# Mutations in a minibinder against a Pseudomonas GNAT family acetyltransferase

Target, a GNAT family acetyltransferase from Pseudomonas: MSIAQHLKVSPLGNLDSLMESLRAEGLPYADLHEPERHFFAFHQDDQPVGYVGVEGSTADRLLRSFLIFPSHRGGGLGSEALKSVEALLVGHGVKSLHLLTNTAAPFFERHGFEHRDRAAAPSAIQGTLEFRSLCPATASYMTKRIA

Starting minibinder, 87 residues: SRNLTEEDEEFIRELVDQMAEHIPGLREIRPEAEEFFRENLSSPTLRHLRRVAREMSEEKRREFYRDLAEQNRPGFERIREALERAR

Predicted structure:
Amino acid sequence: MSIAQHLKVSPLGNLDSLMESLRAEGLPYADLHEPERHFFAFHQDDQPVGYVGVEGSTADRLLRSFLIFPSHRGGGLGSEALKSVEALLVGHGVKSLHLLTNTAAPFFERHGFEHRDRAAAPSAIQGTLEFRSLCPATASYMTKRIA
Amino acid sequence: SRNLTEEDEEFIRELVDQMAEHIPGLREIRPEAEEFFRENLSSPTLRHLRRVAREMSEEKRREFYRDLAEQNRPGFERIREALERAR
Repeated sequence: MSIAQHLKVSPLGNLDSLMESLRAEGLPYADLHEPERHFFAFHQDDQPVGYVGVEGSTADRLLRSFLIFPSHRGGGLGSEALKSVEALLVGHGVKSLHLLTNTAAPFFERHGFEHRDRAAAPSAIQGTLEFRSLCPATASYMTKRIA
Repeated sequence: SRNLTEEDEEFIRELVDQMAEHIPGLREIRPEAEEFFRENLSSPTLRHLRRVAREMSEEKRREFYRDLAEQNRPGFERIREALERAR
């Protein structure tokens, strides 16, 4: 019985495997090499279990490219991964996270994200390529103050 | 977007050509679609996408372009709507 699950979060240098995973999941991947994108891998016991992306340079950041590999789902790793990345971002001065989702709204609701009208998003978030193009108009905008 | 090479410009044209195989009406807004990629994708991004596509077999490359087309469909729909409002 595991008493604690601690995911290690580390920066990605090479984005090819991330791109392949995003393509398989139907998530945006056309702009990974654009400025102000930072991607991370999650590891459990030195095994890679998923990815996350953070976009922007202000106290408001877009959370993107969040996924746990299919073989590792069902055990609470998504919740631990989100907690880990939020802690990292608070340490870097981030105040709020923003995201677009079609399918994971219940998960993010359970973790304190709230639905908001896209027009209420900060201008830096509205200007992202996901908001302007890559995500369909039907994707829900959600946000959470983390600090 | 800004300092695109000649190879980048050629690849943008190829992207739109290939995506048009999968998106009805994309050829009708080709100049706007090409400009969208010029404005929003940098040379490093275009180089990466070009390398990935060229390393694939022809069959896998067609799948890659189909997937890219679907990812960009919402943006192309917004472009079309904006052009219709301008008529």

The site spans two stretches of the target. One includes Asp16, Met19 and Arg23 on a helix and the loop from Leu27 to Glu34. The other runs from helical Leu129 and Arg132 into a loop from Ser133 to Ala137. The binder's helix 2 lies against target Leu129, its helix 3 faces target Asp16, Met19, His33 and Glu34, and its helix 4 reaches across both stretches.

All structures and binding effects described here are computed, and none has been measured. Each mutant is compared with the parent sequence, meaning the best design up to that point.

Mutant 1. Changing His48 to Asn, Leu49 to His and Arg78 to Asn gives a large predicted loss. In the parent, His48 on helix 3 hydrogen-bonds to target Asp16 and His33 and rests against Met19, while binder Leu49 only grazes the target. Arg78 on helix 4 bonds to the target backbone at Arg132, Ser133 and Cys135. The shorter asparagines may fail to reach these partners, but the mutant cannot be placed reliably, and the loss cannot be assigned to any one mutation.

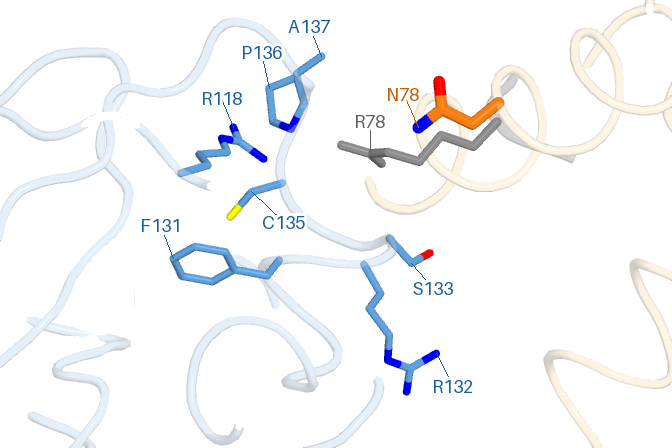
Arg78 to Asn, overlaid on the parent's pose near target Arg118, Arg132, Ser133 and Cys135, with the old side chain gray, the new one orange and target residues blue. Here and below, any dashes link polar atoms that lie close in one sampled model; only those that persist from model to model count as bonds in the text.

Mutant 2. His48 to Arg, alone, is expected to reduce affinity sharply. The model finds no dependable binding arrangement. Arginine could in principle pair with target Asp16, but its long, flexible chain is probably a poor substitute for a ring lying against target Met19 and His33. The starting design remains the parent sequence.

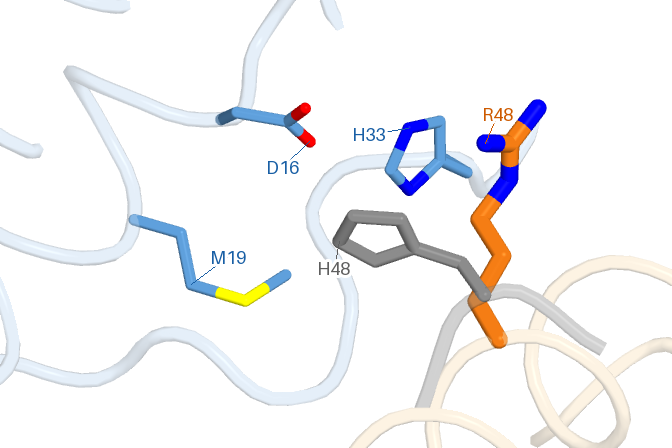
His48 to Arg beside target Asp16, Met19 and His33.

Mutant 3. With His48 changed to Gln, the binder underperforms badly in silico. Glutamine can donate and accept hydrogen bonds much as histidine does, yet this complex is also too uncertain to yield contacts. Polar groups alone seem insufficient here, which suggests that a flat ring against target Met19 and His33 matters.

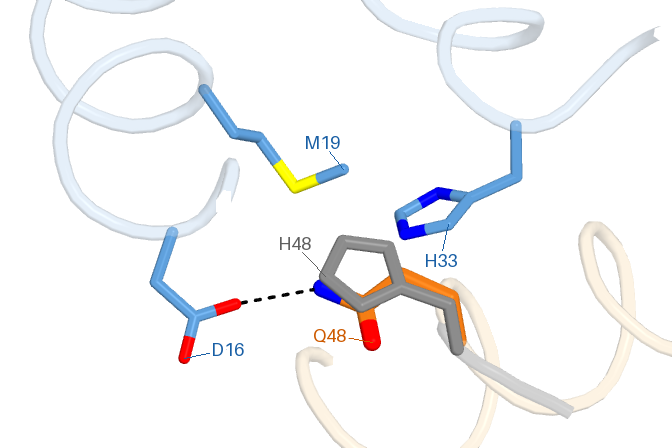
His48 to Gln, with target Asp16, Met19 and His33 drawn.

Mutant 4. The combination of Leu49 to Ile, Arg51 to Tyr and Glu63 to Gln is predicted to diminish binding greatly. Binder Leu49 and Glu63 make only marginal contact in the parent, whereas Arg51 forms a salt bridge with target Asp16. Removing that charge may hurt, as may putting a β-branched isoleucine in helix 3. With no trustworthy structure for the mutant, the cause stays open, and all three mutations are dropped.

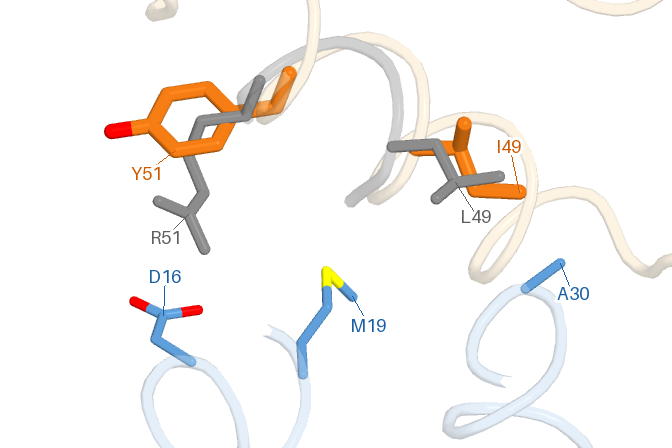
Leu49 to Ile and Arg51 to Tyr near target Asp16, Met19 and Ala30.

Mutant 5. His48 to Tyr gives a predicted gain. The tyrosine keeps a hydrogen bond to target Asp16 and the packing against Met19 and His33, although the hydrogen bond to His33 goes. Elsewhere, binder Asp67 gains contact with target Tyr29, and binder Pro74 loses contact with target Cys135. Unlike arginine and glutamine, tyrosine preserves an aromatic ring with a polar group, and its larger ring plausibly covers this patch better than histidine's. This mutant becomes the parent sequence.

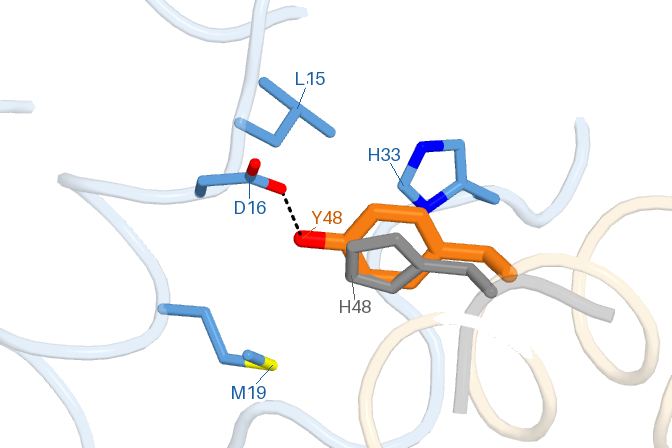
His48 to Tyr among target Leu15, Asp16, Met19 and His33.

Mutant 6. Mutating Thr45 to His produces a large predicted loss. Thr45, on helix 3, hydrogen-bonds to both the backbone and the side chain of target Glu34. The mutant has no reliable placement, but a bulky imidazole probably cannot reproduce the close fit of a small hydroxyl against this loop. Thr45 stays.

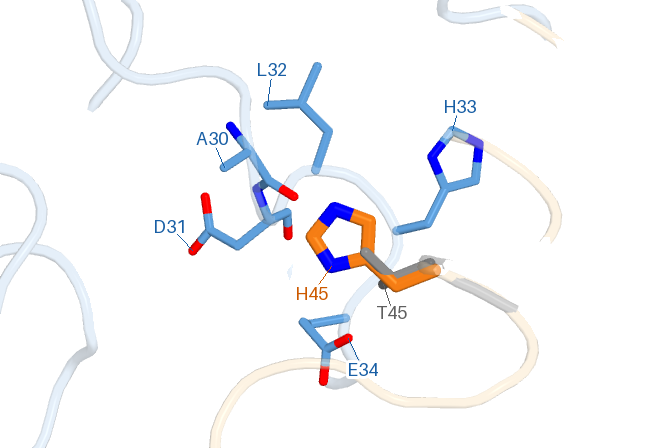
Thr45 to His, overlaid on the parent's pose beside the target loop from Ala30 to Glu34.

Mutant 7. Together, Leu41 to Phe, Arg51 to Lys and Pro74 to Asn are expected to enhance affinity. Leu41, in the loop between helices 2 and 3, hardly reaches the target, whereas phenylalanine settles against target Ala30, Asp31 and Leu129. On helix 4, Pro74 touches target Pro136, while Asn74 instead meets target Ser133 and Ala137 and bonds to the Cys135 backbone. Binder Asn72 and Gly75 also gain hydrogen bonds to target Ser133. Position 51 has no persistent contact in either this parent or the mutant, so the other two mutations are the likelier contributors, though neither is tested alone. All three are carried forward.

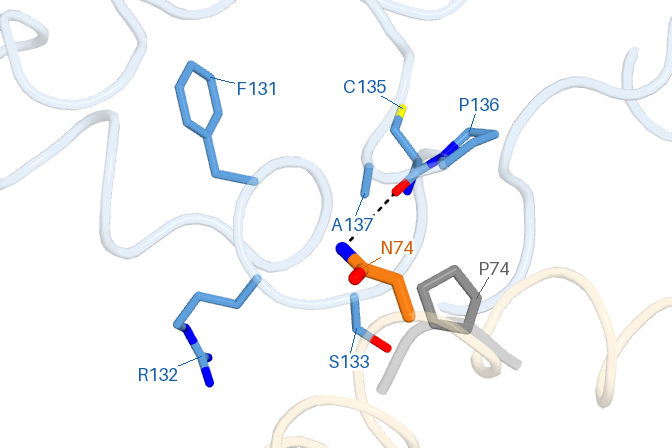
Pro74 to Asn near target Ser133, Cys135, Pro136 and Ala137.

Mutant 8. Asn40 to Lys is predicted to diminish binding severely. In the parent, Asn40 on helix 2 lies against target Leu129 and hydrogen-bonds to target Arg132. Lysine's side chain cannot accept that bond and would put a positive charge beside the arginine. Repulsion is a reasonable inference, although the mutant's position on the target is unresolved.

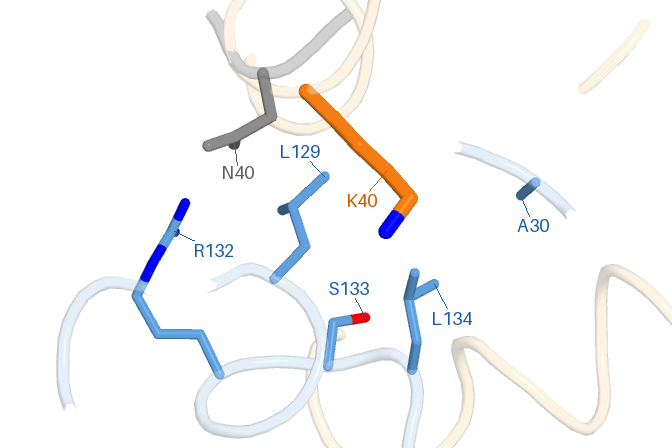
Asn40 to Lys, overlaid on the parent's pose near target Leu129, Arg132 and Ser133.

Mutant 9. The Gln71 to Trp mutant underperforms in silico by a wide margin. From helix 4, Gln71 hydrogen-bonds to the target backbone at Leu27, Tyr29 and Ala30. Tryptophan lies along the same loop and touches target Leu134, but makes none of those bonds. The salt bridge from binder Asp67 to target Arg23 also disappears, and binder Lys60 brings a like charge near that arginine. Added packing apparently cannot make up for an amide that satisfies the loop's backbone, and Gln71 is retained.

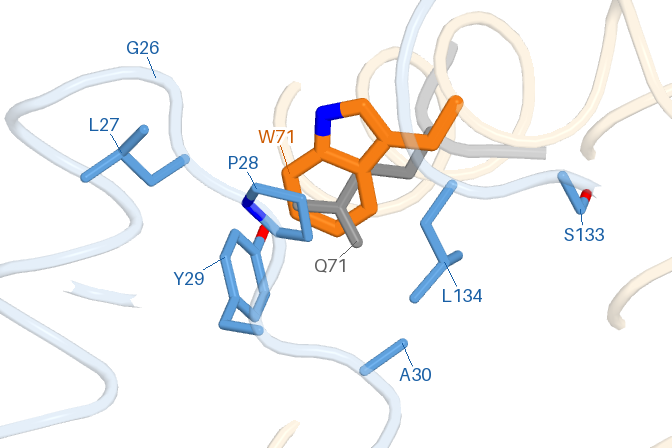
Gln71 to Trp against target Leu27, Pro28, Tyr29, Ala30 and Leu134.

Mutant 10. Changing Asp67 to Thr, Leu68 to Met and Arg78 to Lys leaves predicted binding about the same. Thr67 trades the salt bridge with target Arg23 for packing against it and a hydrogen bond to target Tyr29. Met68 covers target Tyr29 and Ala30 as leucine does, and Lys78 still bonds to the target backbone at Phe131, adding Arg132. These helix 4 positions appear to tolerate substitutes that keep similar partners, although opposing effects could be cancelling. The parent sequence is unchanged.

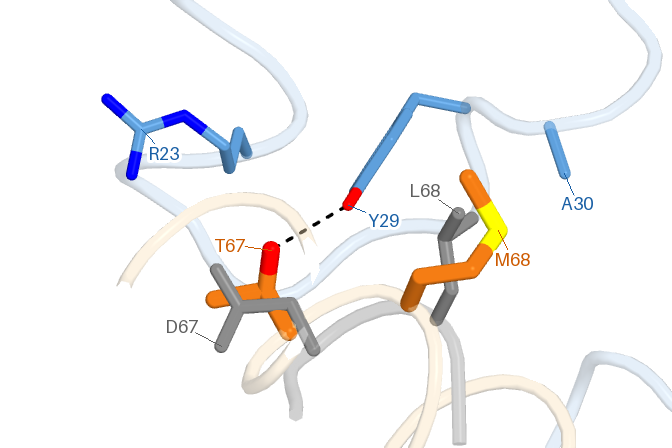
Leu68 to Met and Asp67 to Thr beside target Arg23, Tyr29 and Ala30.

Mutant 11. Phe41 to Tyr is essentially neutral in silico. Either ring contacts target Ala30, Asp31 and Leu129, and the added hydroxyl finds no hydrogen-bond partner on the target. The ring itself seems to be the useful part, and Phe41 is kept.

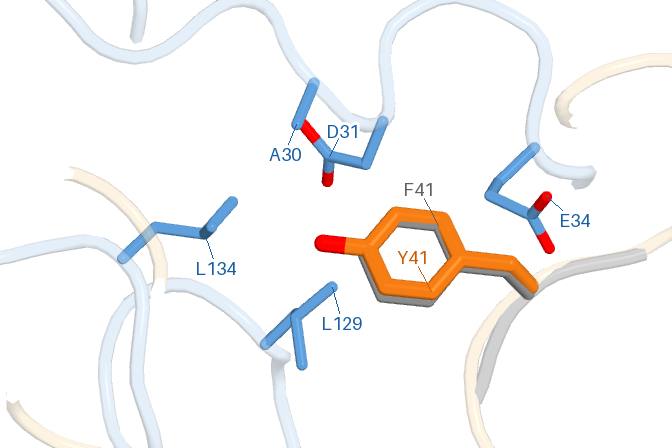
Phe41 to Tyr near target Ala30, Asp31 and Leu129.

Mutant 12. Asn40 to Tyr is expected to reduce affinity substantially. Tyrosine still touches target Leu129 and hydrogen-bonds to Arg132, and now lies against that arginine too. Elsewhere, binder Phe36, Phe64 and Leu68 lose contact with target Ser133, Met19 and Tyr29, respectively. The contacts do not clearly explain so large a loss. Since lysine also fares poorly, position 40 may have room only for a compact side chain.

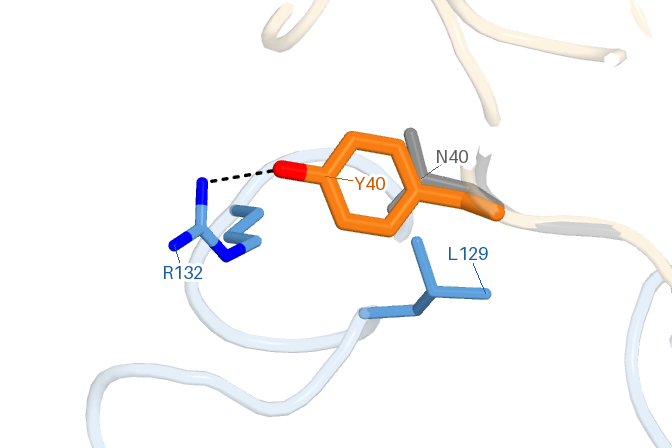
Asn40 to Tyr beside target Leu129 and Arg132.

Mutant 13. Mutating Phe36 to Ser brings no appreciable predicted change. The phenylalanine on helix 2 touches target Ser133, while serine makes no lasting contact, so this ring appears dispensable at the interface. The binder's Phe64 and Leu68 lose the same contacts as in mutant 12, which argues against those shifts causing that mutant's loss. The parent sequence keeps Phe36.

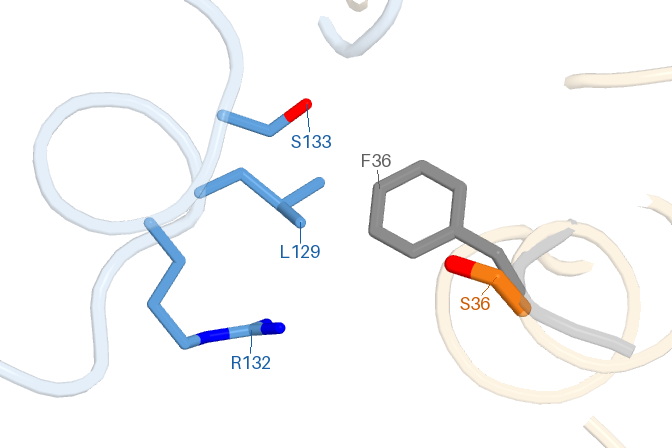
Phe36 to Ser near target Leu129, Arg132 and Ser133.

Mutant 14. With Asn74 changed to Gln, expected affinity stays roughly level. The longer amide preserves the contacts with target Ser133 and Ala137 and the bond to the Cys135 backbone, and adds one to the Phe131 backbone. Losses elsewhere, including the salt bridge between binder Asp67 and target Arg23, may offset the extra bond. The mutation is not carried forward.

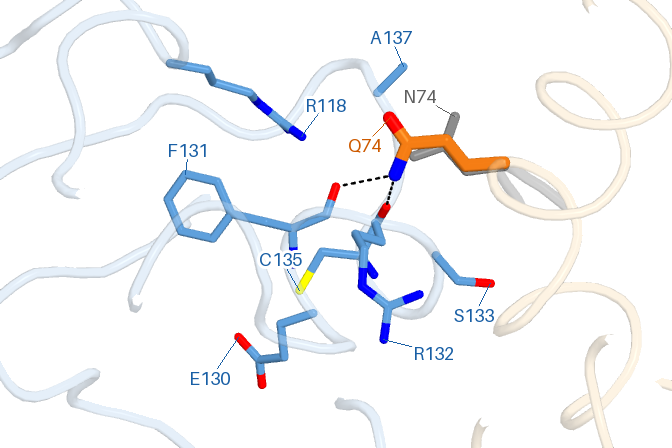
Asn74 to Gln among target Phe131, Ser133, Cys135 and Ala137.

Mutant 15. Reverting Tyr48 to His results in a large predicted loss. In this background, histidine touches only target His33, lacking tyrosine's hydrogen bond to target Asp16 and its contact with Met19. Binder Gln71 and Asn74 also lose bonds to the target backbone at Leu27 and Cys135. The result agrees with mutant 5 and suggests that tyrosine's longer reach engages the whole patch more dependably. Tyr48 stays.

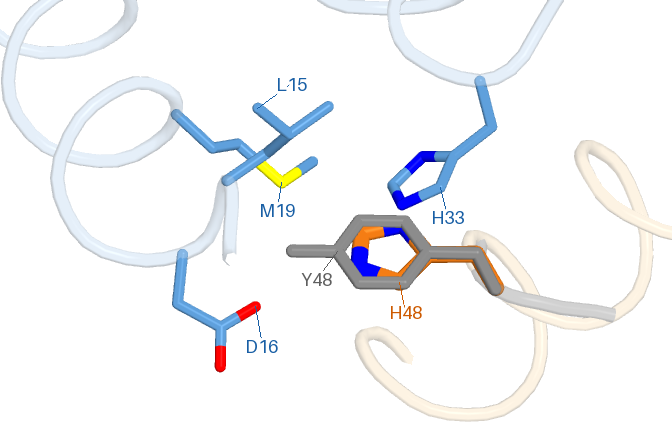
Tyr48 to His beside target Leu15, Asp16, Met19 and His33.

Mutant 16. Asn72 to Leu is predicted to boost binding. Asn72 on helix 4 hydrogen-bonds to target Ser133, whereas leucine only brushes Ser133 and Leu134. Binder Phe36 and Asn74 also lose contact with target Ser133 and Ala137, respectively, so the contacts do not account for the gain. Leucine favors helices more than asparagine does and may steady helix 4. The mutation is kept.

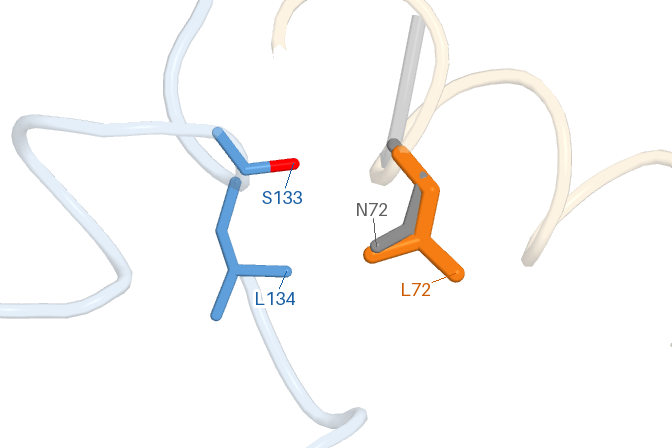
Asn72 to Leu near target Ser133 and Leu134.

Mutant 16 is the best design overall. It carries Leu41 to Phe, His48 to Tyr, Arg51 to Lys, Asn72 to Leu and Pro74 to Asn. It far outperforms the starting design in silico, and its interface is predicted with confidence.

Final sequence: SRNLTEEDEEFIRELVDQMAEHIPGLREIRPEAEEFFRENFSSPTLRYLRKVAREMSEEKRREFYRDLAEQLRNGFERIREALERAR

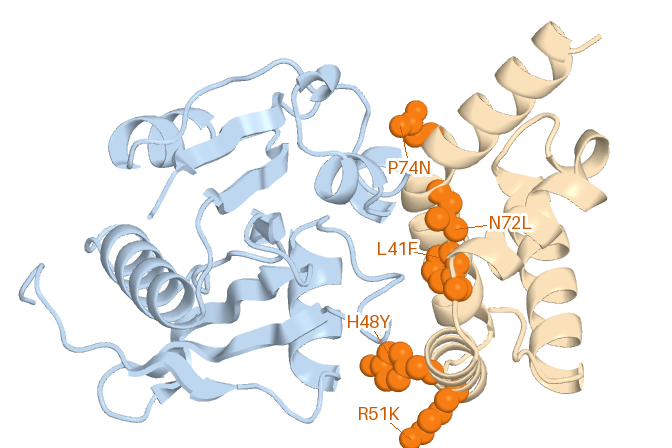
The whole final complex, with the target pale blue, the binder pale orange and side chains that differ from the start shown as orange spheres.

Against this target, the predictions favor aromatic packing combined with closely fitted polar contacts. At binder position 48, tyrosine is the best residue tried, covering target Met19 and His33 while bonding to Asp16. The favored polar residues are Asn40 against target Arg132, Thr45 (alongside binder Ser42) against target Glu34, and Gln71 against the target backbone from Leu27 to Ala30. Position 41 suits Phe or Tyr bridging target Ala30, Asp31 and Leu129, and position 74 accepts either Asn or Gln, although the separate benefit of each position is unproven. Leucine is preferred to asparagine at position 72 despite making little contact.

Binder Val52, Phe64 and Leu68 supply hydrophobic cover for target Met19, Tyr29 and Ala30, though the first two are untested. Position 36 appears tolerant, as do 67, 68 and 78 when changed together in ways that keep their partners. The predictions argue against Arg, Gln or a return to His at 48, Lys or Tyr at 40, and bulky rings in place of the hydrogen-bonding side chains at 45 and 71.